# Substitutions in a minibinder against a putative pre-16S rRNA nuclease

A protein surface that mixes hydrophobic side chains with charged ones poses a chemical problem: a binder must cover the former without stripping water from the latter and leaving them unpaired. The target here, a putative pre-16S rRNA nuclease from Alphaproteobacteria, presents such a surface across helices, strands and loops.

Target sequence: MRALIGLDLGEKTIGVAVSDSLLSVATPMETVKRRKFTLDAARLGEIIAERRVAGVVLGLPLNMDGSEGPRCQSTRAFARNFERLHPDLPITFWDERLSTVAAERALLEADTTRKRRAEVIDHVAAGYILQGVLDRLRVLRS

Starting binder, of 70 residues: MKKKKIVKKALKLIKKILKEIKKSKGKEKDRLYTDGYLLIIGELAIDYKNPEARFLNFEFQKYYRKKFGR

This is the structural model for those sequences.
Amino acid sequence: MRALIGLDLGEKTIGVAVSDSLLSVATPMETVKRRKFTLDAARLGEIIAERRVAGVVLGLPLNMDGSEGPRCQSTRAFARNFERLHPDLPITFWDERLSTVAAERALLEADTTRKRRAEVIDHVAAGYILQGVLDRLRVLRS
Amino acid sequence: MKKKKIVKKALKLIKKILKEIKKSKGKEKDRLYTDGYLLIIGELAIDYKNPEARFLNFEFQKYYRKKFGR
């Protein structure tokens, strides 16, 4: 049995969520504070090995009109670099506009302190991104 | 036994998607590739030694890299 990992890439953090082995429920797991790619990727690699992750989902933060901004470009750059380290690990993008990520992020920002908000919101947002994928998989498998 | 049934069903769905890809253009083609890739990473990865699953993963990764990796 294998899990999927969901990532919400920010400027200063990476939100991490992991699925169950049945690919039914996404659980927010942690927020990785970004330092440099090799260190960030090493922490993600530990999680991937520990949880027997079989695939990676990266949230793709498109503008509402479908255009790409700077965060999309940095997300794609991260994916290319991560693929070099894990060539056998499939990576896919998930359009964040198709889920409640933006709305839930806004609600969390309203309800929490600024510092605690950033850390909690990132791995919660990763959970919503990954759950969107799991929900689509459920539809496709039915 | 349940694992093999899941893999067999996923392979059937992916093959159907490949047929639809040949008839598709633009964003519909991108959506179809995304759906196929989700089935590969979610369903076929449970049996990653399956030769057909590895071949399909390779084919979908080629398209994905061409479309999104440039």

Every judgement of binding rests on the evaluation of predicted structures, so structures and outcomes alike are computed rather than measured. Each mutant is made from, and compared with, the best design so far, called the baseline. Substitutions are always in the binder.

## 1. L38K

Carrying L38K, the binder is predicted to bind less well than the baseline. L38, in helix 2, rests against target V133 and R136, whereas the mutant has no reliable placement. A positive charge probably suits neither the valine nor the arginine.

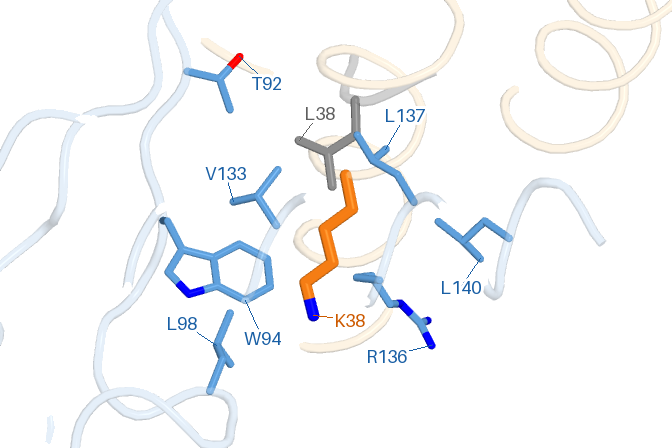
L38K near target V133, R136 and L137, with the old side chain gray, the new one orange and target residues blue. In every panel, a dashed line is a polar contact in that particular model; some don't hold up in repeat predictions, and the text doesn't count them.

## 2. Q61E

Q61E makes predicted binding essentially no different, and the baseline stands. Q61, in helix 3, only grazes target P87 and P90. Glutamate brings a like charge near target E83, apparently at little cost.

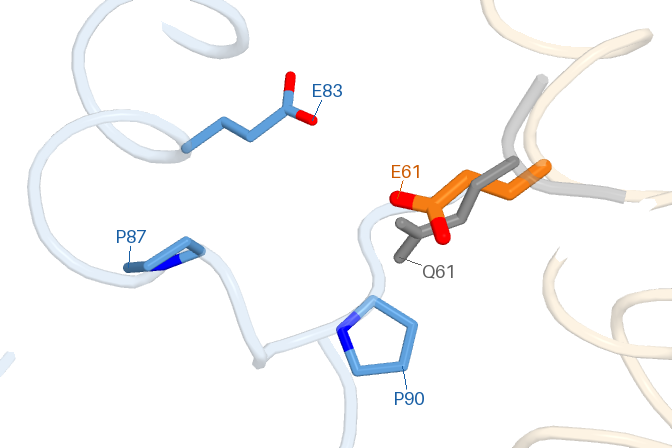
Q61E with target E83, P87 and P90.

## 3. F68M

Under F68M, the modelled interaction is largely undisturbed, and the substitution is not kept. This helix 3 position retains its backbone hydrogen bond to target R76 but stops packing against R76 and F93, suggesting that the ring is dispensable.

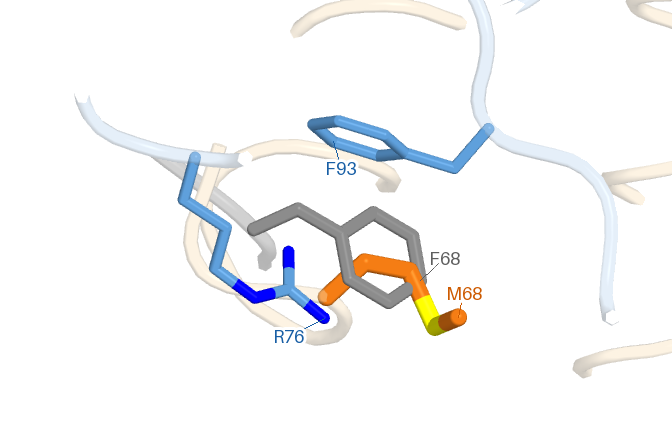
F68M with target R76 and F93.

## 4. F68D

For F68D, predicted binding is about steady, leaving the baseline in place. Aspartate gives up target F93 but forms a salt bridge with target R76, so one interaction may offset the other.

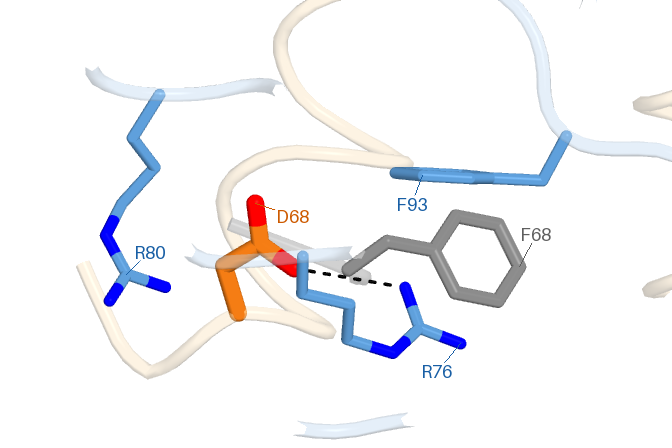
F68D with target R76, R80 and F93.

## 5. G42I

G42I merits attention because it impairs predicted binding. G42, in helix 2, scarcely reaches target L23 and L137, and with isoleucine the binder cannot be placed confidently. A nonpolar side chain branched close to the backbone may fit this space poorly.

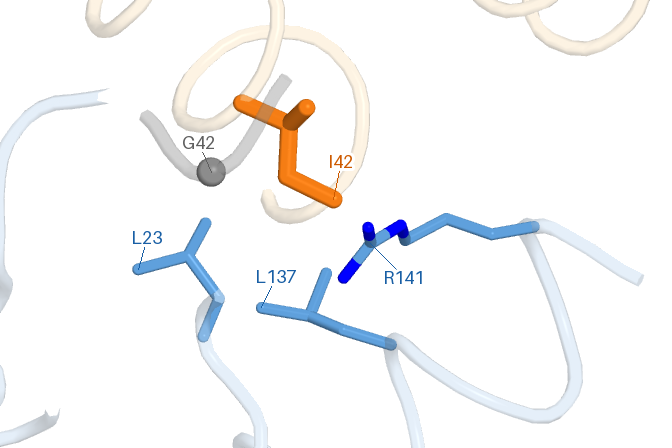
G42I with target L23, L137 and R141.

## 6. G42Q

Carrying G42Q, the binder is improved in predicted binding and becomes the baseline. Glutamine lies against target L23, L137 and R141, plausibly because its flexible stem fills the gap left by glycine while its amide suits the arginine. Binder A45 also gains a backbone hydrogen bond with target R2, although binder K9 and E43 lose their polar links to target R141.

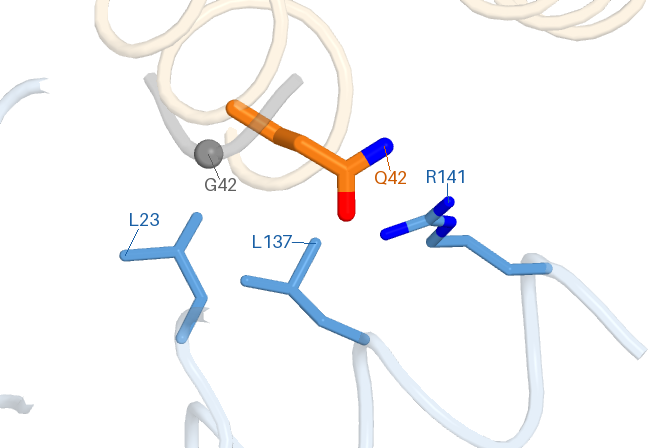
G42Q with target L23, L137 and R141.

## 7. Y37M

Y37M makes predicted binding stronger and is carried forward. In helix 2, tyrosine covers target P90 and T92, while methionine keeps only T92. However, binder T34 and L38 now reach target W94, and binder I41 moves from target T92 to G55. The slimmer residue may let the helix settle better, outweighing losses that include a salt bridge from binder R54 to target D88.

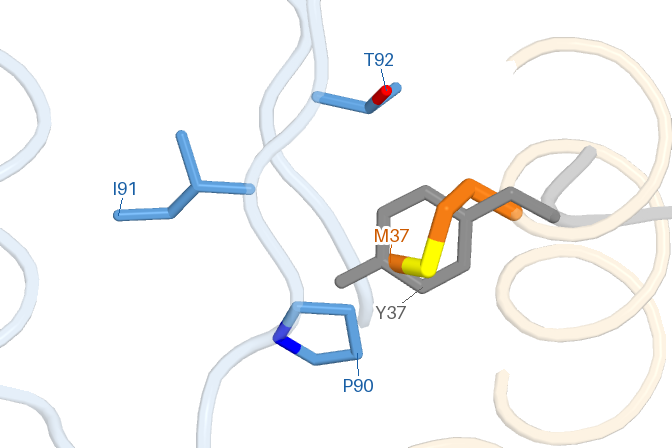
Y37M with target P90, I91 and T92.

## 8. R54Y

Due to R54Y, the modelled interaction is severely undermined. R54, in helix 3, donates a hydrogen bond to the backbone of target D88; tyrosine merely rests against that residue. Binder Y48, N57 and Y64 lose contacts too. A flexible cation probably suits this acidic loop position better than a ring does.

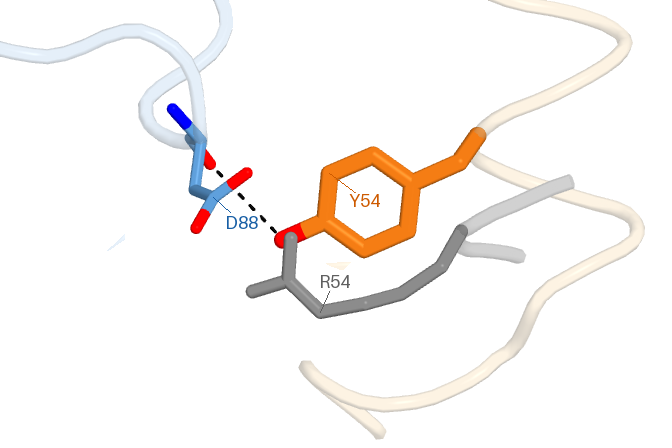
R54Y with target D88.

## 9. D35Y

For D35Y, predicted binding is much lower. Both side chains touch target L140 from helix 2, but only aspartate forms a salt bridge with target R136. Binder L38 also loses its hold on target R136 and L137, so the charge pair may help seat the neighbouring hydrophobic contacts.

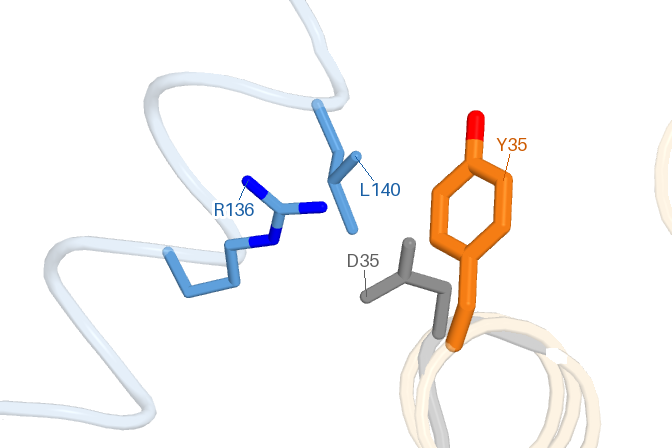
D35Y with target R136 and L140.

## 10. Q42M

Q42M is instructive because it greatly impairs predicted binding. Methionine still meets target L23, L137 and R141 but lacks the hydrogen bond to R141 that glutamine makes in this baseline. Binder Y64 also loses its bond to target R76. Together with G42I, this suggests that position 42 needs polarity as well as bulk.

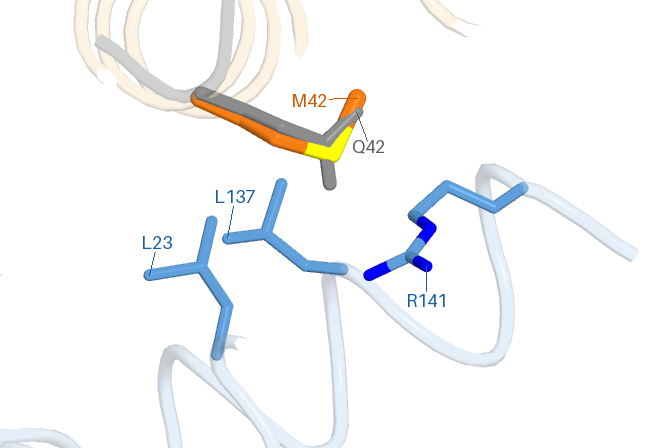
Q42M with target L23, L137 and R141.

## 11. T34E

Carrying T34E, the binder is impaired in predicted binding. T34, in helix 2, leans on target W94, whereas glutamate finds no lasting partner. An unfavourable approach of binder R31 to target R136 disappears, but this seemingly cannot repay the lost packing.

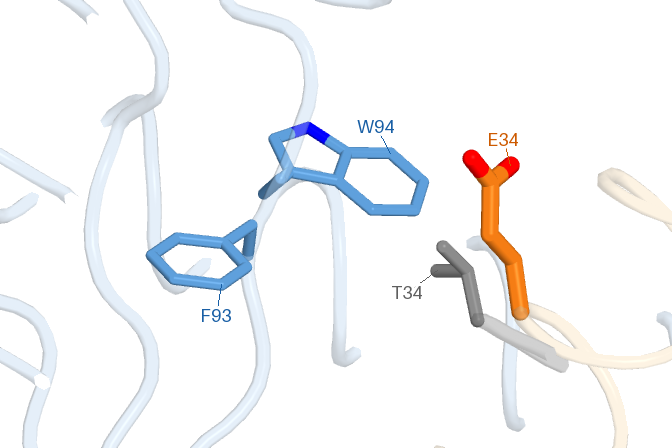
T34E with target F93 and W94.

## 12. L38G

L38G makes predicted binding far weaker. Leucine now spans target W94, V133, R136 and L137, and without it no dependable binding arrangement emerges. Glycine probably leaves this patch uncovered and may also loosen the helix.

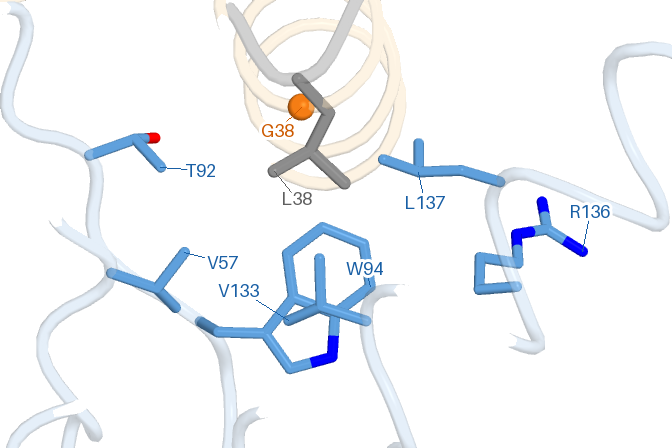
L38G with target W94, V133, R136 and L137.

## 13. L38I

Due to L38I, the modelled interaction is reinforced, and this mutant becomes the baseline. Isoleucine exchanges target W94 for L140 while keeping V133, R136 and L137. Binder L39 gains contact with target L137, and binder I41 with target T92. Given the lysine and glycine results, the position appears to need hydrophobic bulk, with shape refining the fit.

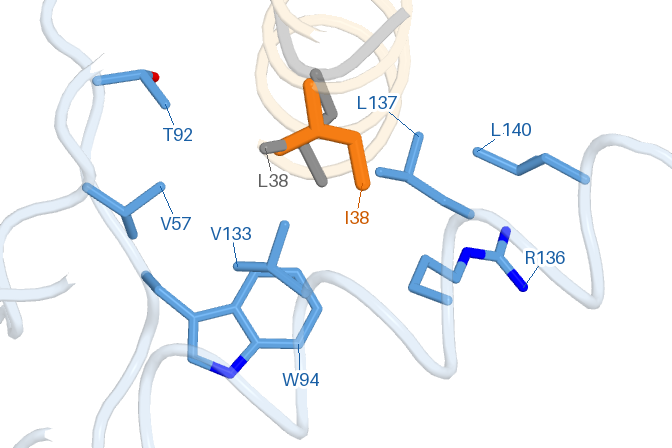
L38I with target W94, V133, R136, L137 and L140.

## 14. I41M

For I41M, predicted binding is roughly steady, so isoleucine stays. From helix 2, methionine keeps target L4, G55, P90 and T92 and adds V57 and I91. Binder R54 meanwhile loses its hydrogen bond to target D88, which may cancel any benefit of the wider packing.

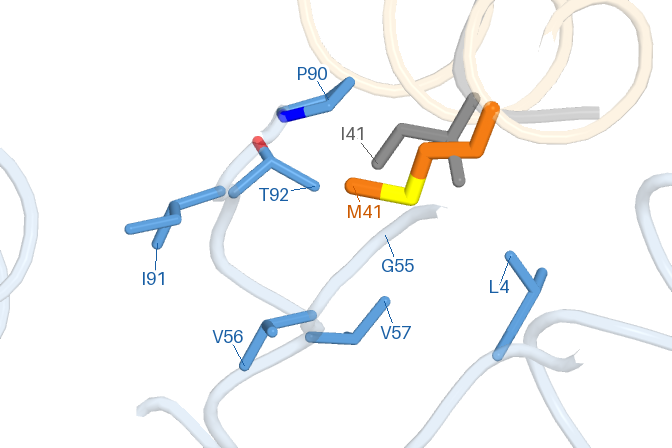
I41M with target L4, G55, V57, P90, I91 and T92.

## 15. Q61K

Q61K deserves a look because it impairs predicted binding. Glutamine only brushes target I91, whereas lysine forms a salt bridge with target E83 and hydrogen bonds to the target backbone at P87 and L89. Binder I41 does lose target T92, but the contacts do not readily explain the decline.

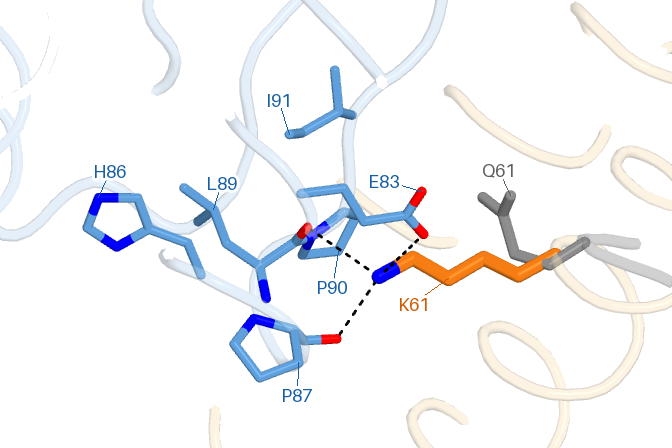
Q61K with target E83, P87, L89 and I91.

## 16. R54Y

Carrying R54Y, now on the baseline containing I38, the binder is greatly impaired in predicted binding. Arginine bonds to the backbone of target D88, while the mutant has no trustworthy placement. Since I41M loses that bond without a net penalty, arginine's charge or tyrosine's shape probably matters too.

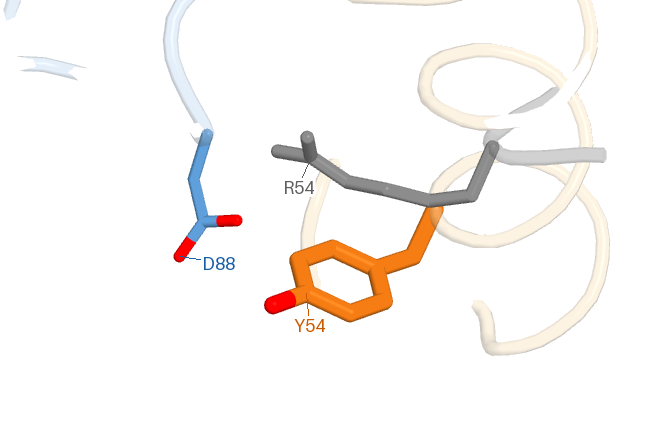
R54Y, laid onto the earlier design's pose, with target D88.

## 17. Y48S

Y48S makes predicted binding much weaker. From a binder loop, tyrosine lies against target R2 and A54 and hydrogen bonds to the backbone of target D88. Serine hardly reaches R2, and binder R54 also loses its bond to D88. The ring likely provides both packing surface and the reach that the hydroxyl needs.

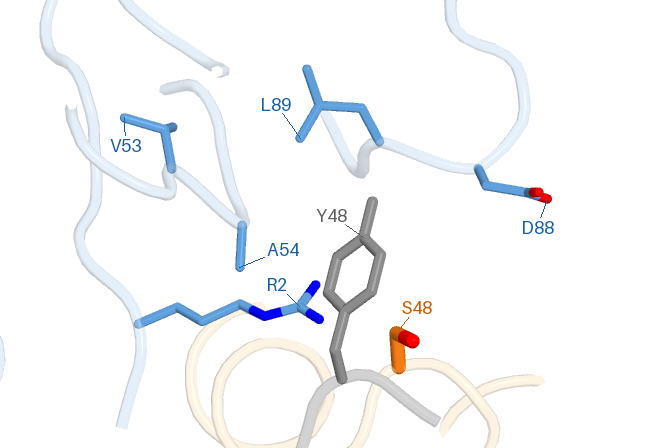
Y48S with target R2, A54 and D88.

## What the target wants from a binder

The best design carries Y37M+L38I+G42Q. It is predicted to bind far better than the starting design, and its interface is modelled with confidence.

Final sequence: MKKKKIVKKALKLIKKILKEIKKSKGKEKDRLYTDGMILIIQELAIDYKNPEARFLNFEFQKYYRKKFGR

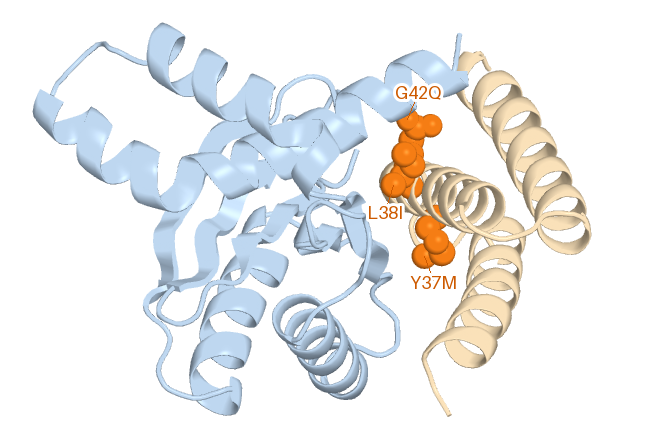
The final complex, with the target pale blue, the binder pale orange and the side chains of Y37M+L38I+G42Q as orange spheres.

The predictions favor an interface centred on binder helix 2. Position 38 calls for a hydrophobic side chain against target V133, L137 and L140, with isoleucine the best tried. Methionine is preferred to tyrosine at 37, isoleucine or methionine serves at 41, and threonine at 34 maintains contact with target W94.

Around this core, they favor specific polar partners: binder D35 for target R136, binder Q42 for target R141, and binder Y48 and R54 for the target loop at D88. Binder position 68 is more permissive, accepting methionine or aspartate.

They disfavor lysine or glycine at binder position 38, isoleucine or methionine at 42, tyrosine at 35 or 54, serine at 48, glutamate at 34 and lysine at 61. As I41M and Q61K show, additional contacts alone do not ensure stronger predicted binding.